The binder covers a stretch of exposed β-strand on a DUF402 domain-containing protein from Tumebacillus, together with an arginine-rich loop leading into that strand and a nearby acidic turn. The binder is a 74-residue miniprotein of helices and strands.

Target sequence: MKRKYADFRKSRRVLEKTFRVREVEADGFHGRVSILQMDRVDEPFVWKYDNGKPLTLMATGVQWMDHVPFQGHYVLNTVFDEQGEIVQWYIDIMKQHGVTEDGVPWYDDLYLDLVVLPTGEVYLLDEDELEDALKGGHISQADYDLAWRETRRLQEEIAAGRFPNPKWAEHRRFLLGTH

Starting binder sequence: MDKNFKTLAEVFLHADEIKTKREGNLEKTVGSFSENEKIILYKKDDKLIGYEIIGFTDKDFIEFVKKILDEKIQ

Modelled complex:
Amino acid sequence: MKRKYADFRKSRRVLEKTFRVREVEADGFHGRVSILQMDRVDEPFVWKYDNGKPLTLMATGVQWMDHVPFQGHYVLNTVFDEQGEIVQWYIDIMKQHGVTEDGVPWYDDLYLDLVVLPTGEVYLLDEDELEDALKGGHISQADYDLAWRETRRLQEEIAAGRFPNPKWAEHRRFLLGTH
Amino acid sequence: MDKNFKTLAEVFLHADEIKTKREGNLEKTVGSFSENEKIILYKKDDKLIGYEIIGFTDKDFIEFVKKILDEKIQ
Repeated sequence: MKRKYADFRKSRRVLEKTFRVREVEADGFHGRVSILQMDRVDEPFVWKYDNGKPLTLMATGVQWMDHVPFQGHYVLNTVFDEQGEIVQWYIDIMKQHGVTEDGVPWYDDLYLDLVVLPTGEVYLLDEDELEDALKGGHISQADYDLAWRETRRLQEEIAAGRFPNPKWAEHRRFLLGTH
Repeated sequence: MDKNFKTLAEVFLHADEIKTKREGNLEKTVGSFSENEKIILYKKDDKLIGYEIIGFTDKDFIEFVKKILDEKIQ
């Protein structure tokens, strides 16, 4: 299990950033919503899924919005480019979550990830890492079963067009500051 | 500001924004709670080495934050 943070604090790629977090109850969501604004990135991070064009996921001006529900076992990350257009949705499957002493949400990653692109492609990632973690004794059978149960539930929601909820992209407005 | 905070996490969850700037192994984090109310954290190699508390007037709140941060300085 690997702990992740809503401000992406483990990365050395983001040199200047602005972070905001609010509790949000709206549009069927109840939890914490955060924006990580990447004010300066020296080396952009570009990723290409098998059949897709290159996607810039970290660069100066990019924003990451995290939806961390109080109930459930996922985190929805929405990547906005510098023009505010959605580049991808990335869904981490997680066991538990909390807040750091400096006010930043964290969650314990259960290895499985789903990716949804605005063009409609859906990817399931890192099945082998989950298998290796179970075999290596880093997670329990209950953790393994939880990861798959939440993943399959979300795959059904994605296939039905219910997840990601497009209204949740608009939650970004709660995080624009007071100026 | 809610005066019944029990943890530093509860305090920082009420910040309007948190700005972080990294230069080498040094990191400065500015938590802004209003136009004039800030808490600044200074880190070296991911360890807290100093802080500033700026613009707050509630003495009990200031002492609470100071006590916690003083205990964490490396």

Every structure and every effect on binding described here comes from a prediction model, so each is a plausible estimate and none is a measurement.

In the starting design, the binder's first strand lies along the target's, with backbone hydrogen bonds from binder I18, T20 and R22 to target F19, K17 and L15. The binder's first helix rests on the turn formed by target V99 to G103, while target R9 and R12 sit in the basic loop. Each step makes one or more substitutions in the best design so far, called the reference, and is compared with it.

The first step changes K to H at position 21, in the binder's first strand, where the lysine lies against target E16. Predicted affinity is about the same, and the starting design remains the reference. The histidine keeps that contact and adds a hydrogen bond to E16, so either polar side chain seems able to accompany the glutamate.

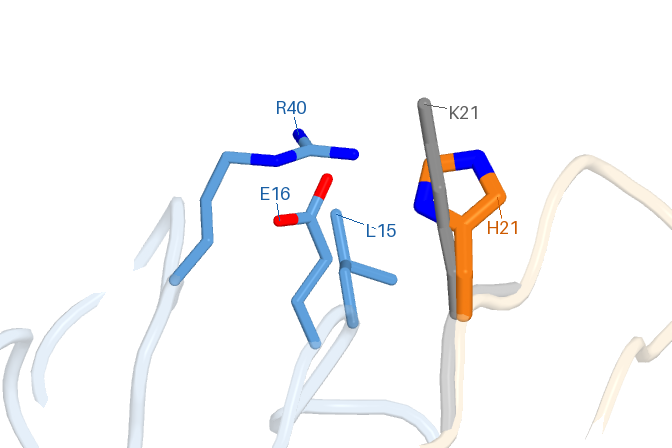
K to H at position 21 with target L15, E16 and R40, showing the old side chain in gray, the new one in orange and target residues in blue. Throughout, dashed lines are the polar contacts of just the one model drawn; the discussion ignores those that don't recur across predictions.

Binder D46, in a loop, forms a salt bridge with target R12. Changing D to S at position 46 is predicted to be tolerated, without displacing the reference. The serine makes no lasting contact with the target, which suggests that the bridge contributes little, as is common for charge pairs exposed to water.

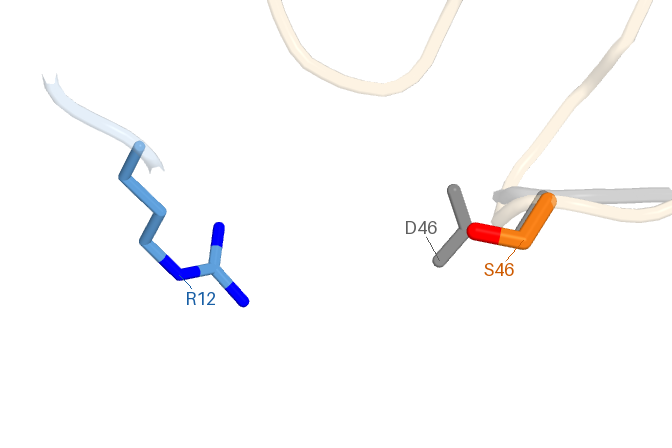
D to S at position 46, with target R12.

The same aspartate, partner of target R12, is next replaced by a hydrophobic residue: D to L at position 46. Again predicted affinity hardly moves, and the reference stays. The leucine only grazes target R9. With both replacements giving up the salt bridge at no evident cost, this position appears permissive.

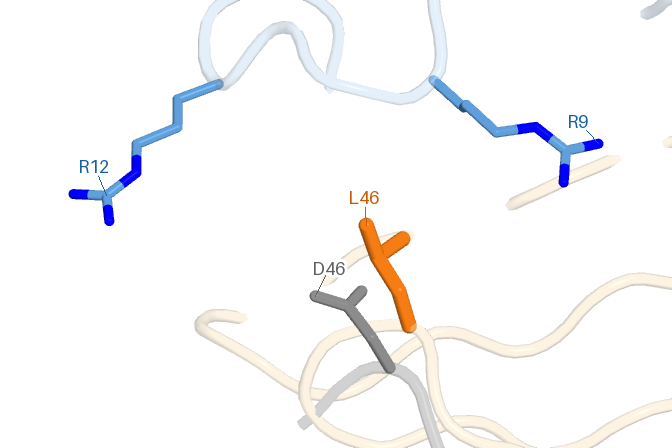
D to L at position 46, with target R9 and R12.

In the first helix, binder A9 sits against target E101 and shares a backbone hydrogen bond with it. The variant with A to F at position 9 is a poorer predicted binder and is set aside. The phenylalanine keeps the hydrogen bond but leans on target V99 instead of E101. Elsewhere, binder L13 loses contact with target G103, and binder K43 is no longer near target R9. The ring probably takes up too much room for the helix to sit snugly on the turn.

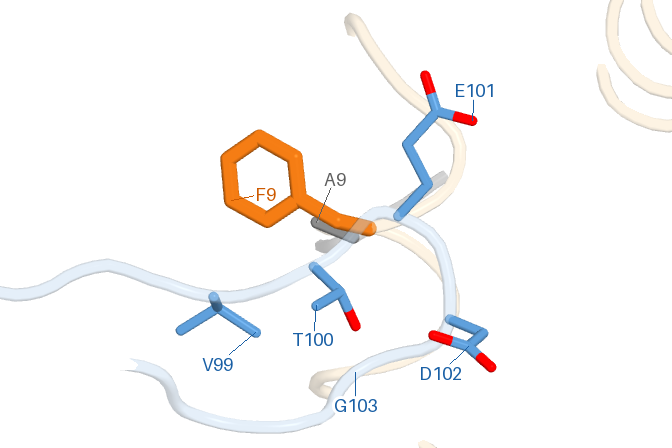
A to F at position 9, with target V99, T100, E101, D102 and G103.

The next substitution is D to G at position 16, at the start of the first strand, where the aspartate's backbone hydrogen-bonds to target R22. Predicted affinity decreases, so the aspartate stays. The glycine loses that bond and only brushes target R20. Its flexibility may loosen the end of the strand, and it also removes a negative charge from an area rich in target arginines.

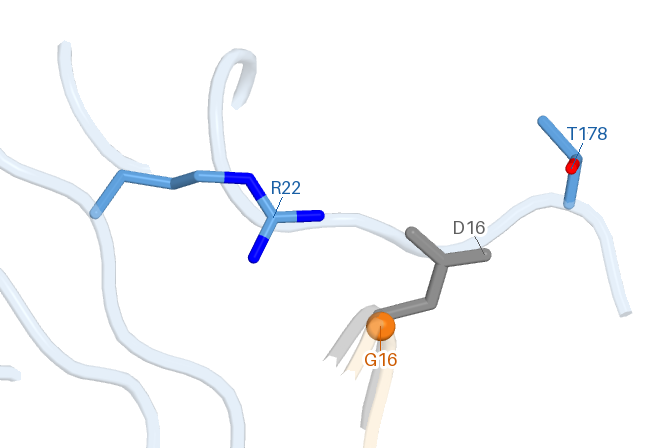
D to G at position 16, with target R22 and T178.

One step combines A to F at position 9, D to S at position 16 and R to V at position 22. Binder A9 and D16 contact target E101 and R22, respectively. Binder R22 pairs with the backbone of target L15, hydrogen-bonds to that of S11 and lies against the similarly charged R12. The variant is predicted to bind far worse and is discarded. The model cannot place it reliably on the target. The phenylalanine is already unfavorable alone, but the shares of the other substitutions cannot be separated.

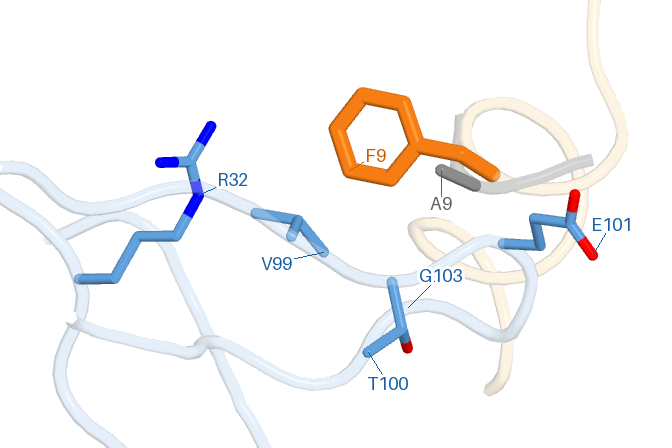
A to F at position 9, one of this step's substitutions, with target R32, V99, T100, E101 and G103.

Binder H14, in the first helix, has no persistent contact with the target. With H to Q at position 14, predicted affinity increases, and this variant becomes the reference. The glutamine makes no persistent contact either, so the interface does not explain the gain. Glutamine generally suits helices better than histidine does, which makes an effect on the binder's own fold possible.

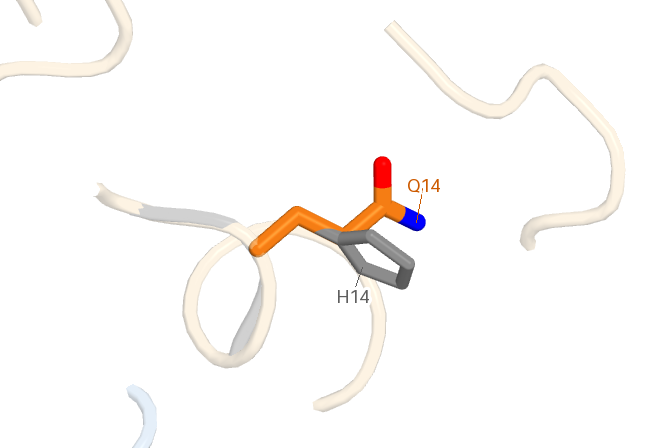
H to Q at position 14, with no target residue near enough to draw.

Back on the first strand, K to M at position 19 replaces a lysine that rests on target T18 and hydrogen-bonds to it. The variant is predicted to bind about as well, and the reference is unchanged. Methionine keeps the packing without the hydrogen bond, suggesting that a long side chain across T18 is sufficient.

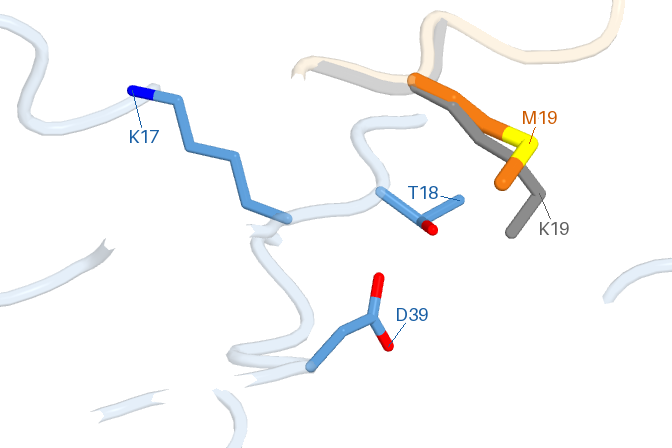
K to M at position 19, with target K17, T18 and D39.

Another step makes A to F at position 9, A to Q at position 15 and I to G at position 18. In the reference, binder A9 touches target V99 and E101, the backbone of loop residue A15 bonds to target R22, and I18 pairs with and lies against target F19. Predicted affinity is much lower, and none of these substitutions is kept. No trustworthy binding arrangement emerges. A glycine in the paired strand could plausibly compound the crowding at position 9, though this combination cannot show that.

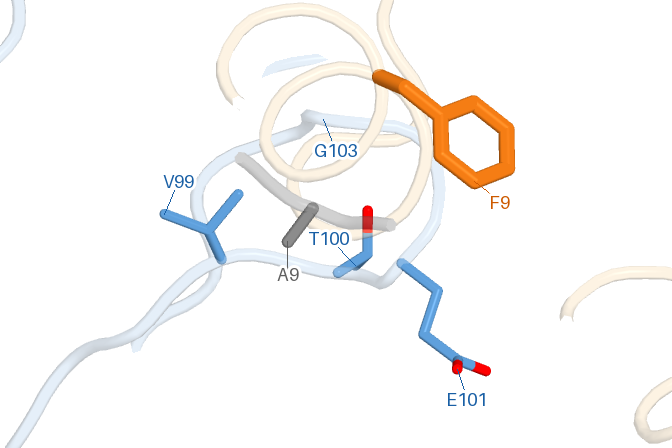
A to F at position 9, with the variant overlaid on the reference's pose beside target V99, T100, E101 and G103.

Next come A to Q at position 9, L to A at position 13 and K to F at position 43. Binder A9 meets target V99 and E101, and L13 nestles against target R32, V99 and G103. K43, in the third strand, forms a salt bridge with target D102 while lying near the positive R9. Together the substitutions are predicted to be severely damaging, and the reference stands. The variant's position on the target is too uncertain to assign contacts. All the replaced residues touch the same turn, which may account for the size of the loss without identifying a single cause.

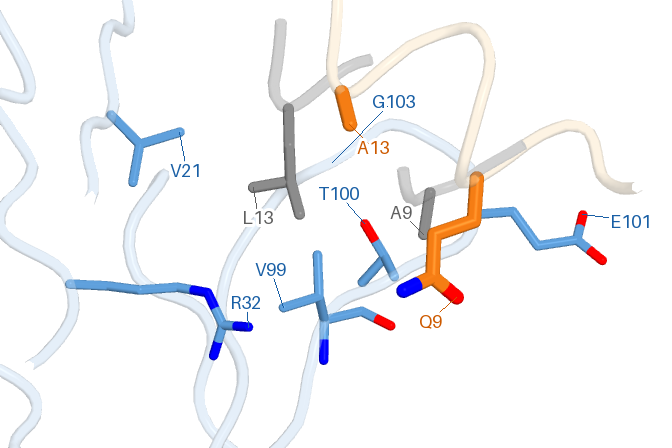
A to Q at position 9 and L to A at position 13, with target V21, R32, V99, T100, E101 and G103.

Binder L8, in the first helix, lies against target E101. Changing L to Q at position 8 gives a poorer predicted binder, so leucine is retained. The glutamine still touches E101 and even adds a hydrogen bond to its backbone. The contacts therefore do not explain the loss, although leucine may be better at holding the helix against the rest of the binder.

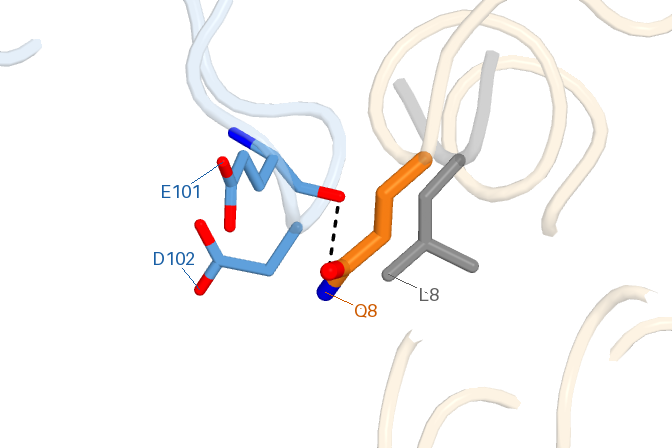
L to Q at position 8, with target E101 and D102.

Further along that helix, L to Q at position 13 replaces the side chain lodged among target R32, V99 and G103. Predicted affinity decreases sharply, and the substitution is dropped. The model no longer settles on a dependable complex. Because this is the only change, it points to leucine as an anchor: glutamine is of similar size, but its polar amide is probably ill suited to burial against valine and glycine.

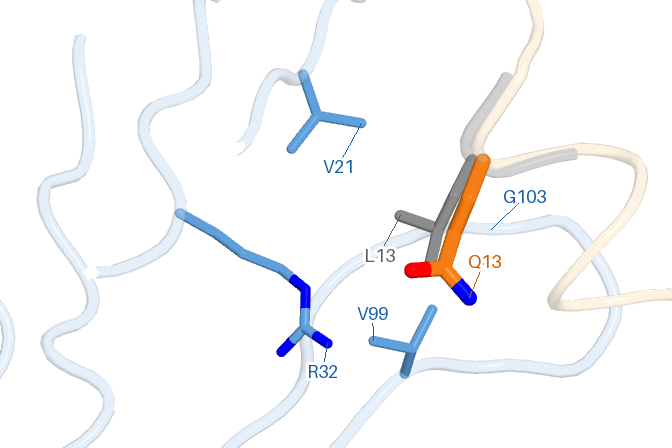
L to Q at position 13, with target V21, R32, V99 and G103.

Binder I53, in the fourth strand, makes no regular contact with the target. I to N at position 53 leaves predicted affinity essentially level, and the reference is kept. The asparagine also stays clear of the target. Binder R22 now comes near target K17, a pairing of like charges with no apparent net cost.

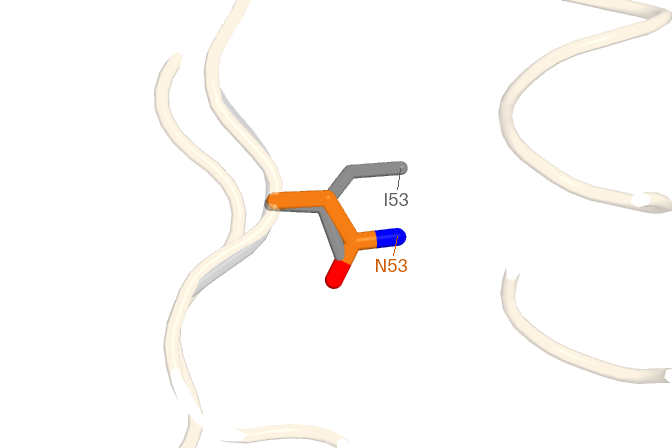
I to N at position 53, with no target residue within drawing range.

A further step brings together D to S at position 2, G to Y at position 31 and D to Q at position 58. Binder D2 and D58 are in loops and G31 is in the second strand, and none consistently touches the target. This variant is a better predicted binder and becomes the reference, with all three substitutions carried forward. Only the tyrosine reaches the target, hydrogen-bonding to D102. Meanwhile binder L13 stops packing against target R32 and binder K72 against E101, while binder K43 moves away from target R9 and binder R22 approaches K17. The tyrosine's bond is an attractive explanation, but removing two negative charges may also matter, and no substitution here is tested alone.

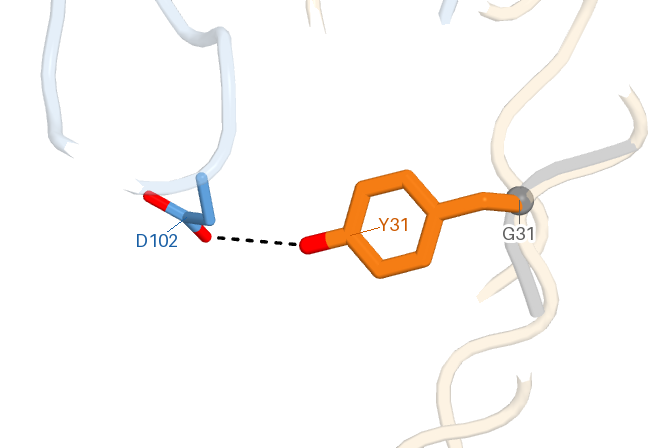
G to Y at position 31, one of this step's substitutions, with target D102.

A to D at position 9 replaces the alanine that sits against target E101 and bonds to its backbone. The result is predicted to bind much worse, and alanine stays. The aspartate preserves both contacts, so the likely trouble is chemical: a carboxylate is held in a tight space beside an acidic turn. Taken with the phenylalanine result, this suggests that the position needs a side chain both small and uncharged.

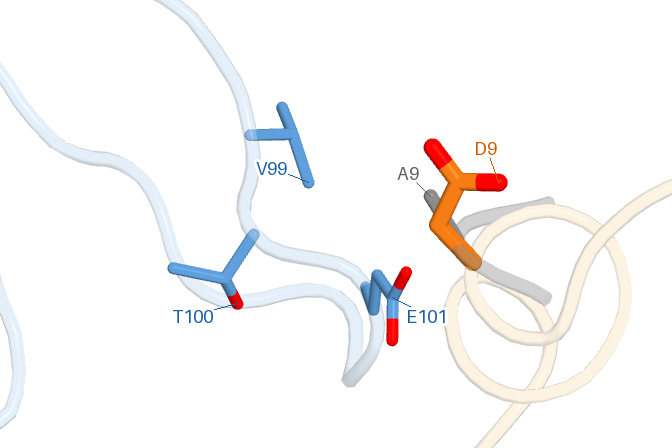
A to D at position 9, with target V99, T100 and E101.

In the first strand, I to K at position 18 changes the residue that rests on target F19 and pairs with its backbone. The substitution is predicted to be tolerated but brings no clear gain, so it is not adopted. The lysine keeps both interactions and forms salt bridges with target D7 and D102, though it also nears the positive R9. Binder R22 loses a hydrogen bond to the backbone of target R9 and draws away from K17. These gains and losses may roughly cancel.

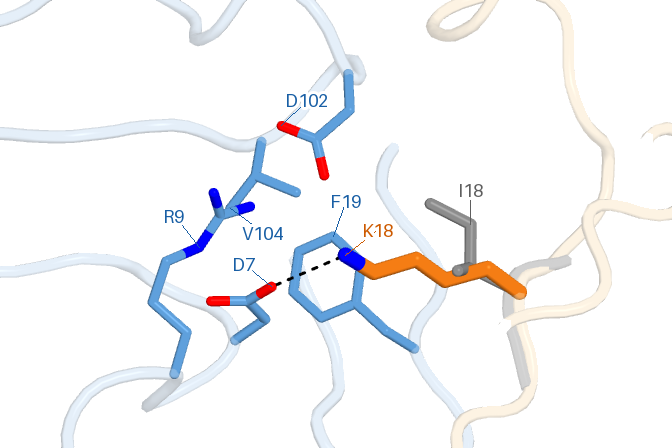
I to K at position 18, with target D7, R9, F19, D102 and V104.

Binder T29, in the second strand, has no sustained contact with the target. T to S at position 29 is predicted to be advantageous, and the variant becomes the reference. The serine does not engage the target itself. However, binder Y31 gains a hydrogen bond to the backbone of target D102, and binder K43 forms a salt bridge with D102 while returning near R9. Removing a methyl group may let these neighbors settle better around the turn.

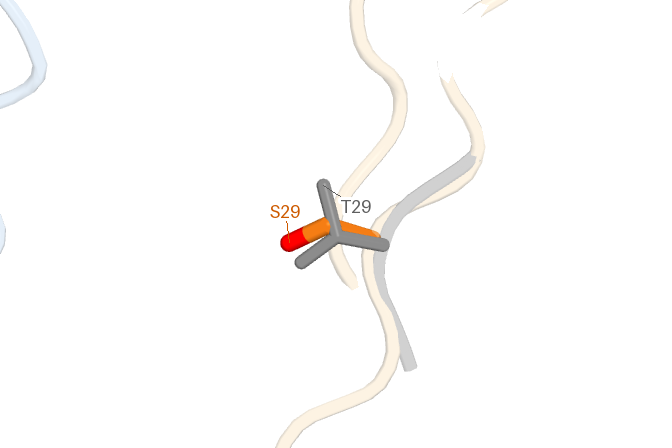
T to S at position 29, with no target residue close enough to show.

That variant is the best design overall. It carries D to S at position 2, H to Q at position 14, T to S at position 29, G to Y at position 31 and D to Q at position 58. Its predicted affinity is far higher than that of the starting design, and its interface is modelled with confidence.

Final binder sequence: MSKNFKTLAEVFLQADEIKTKREGNLEKSVYSFSENEKIILYKKDDKLIGYEIIGFTQKDFIEFVKKILDEKIQ

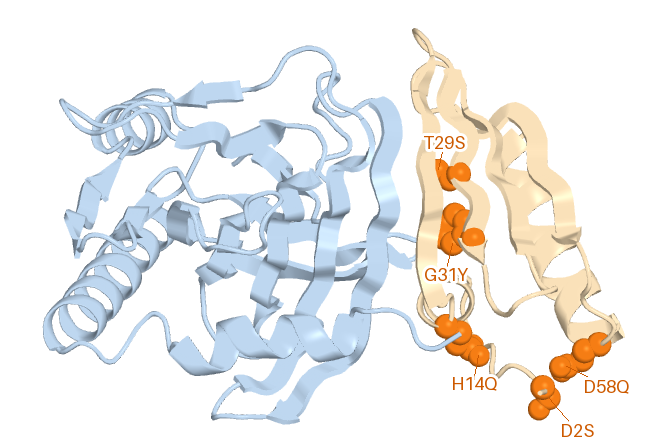
The whole final complex, with the target in pale blue, the binder in pale orange and side chains that differ from the start as orange spheres.

For this target, the predictions favor a binder that pairs a strand with target L15 to F19 and closely covers the turn from V99 to G103. Binder positions 18, 20 and 22 supply the backbone pairing, with E17 forming a salt bridge to target R20. Position 16 favors aspartate over glycine, and in the final model it forms a salt bridge with target R22 and a hydrogen bond with T178. Other side chains have some latitude, with lysine accepted at position 18, methionine at 19 and histidine at 21, while position 46 does not need its charge.

At the turn, the predictions favor a small, neutral alanine at position 9 and hydrophobic leucines at 8 and 13. Binder F12, Y31 and K43 surround target D102, and K72 offers a positive charge to E101. Tyrosine at 31 is supported as part of a combination, whereas glutamine at 14 and serine at 29 each improve predicted binding without a direct contact. The choices to avoid are bulk or negative charge at position 9, a polar residue in place of either leucine, especially L13, and glycine at position 16.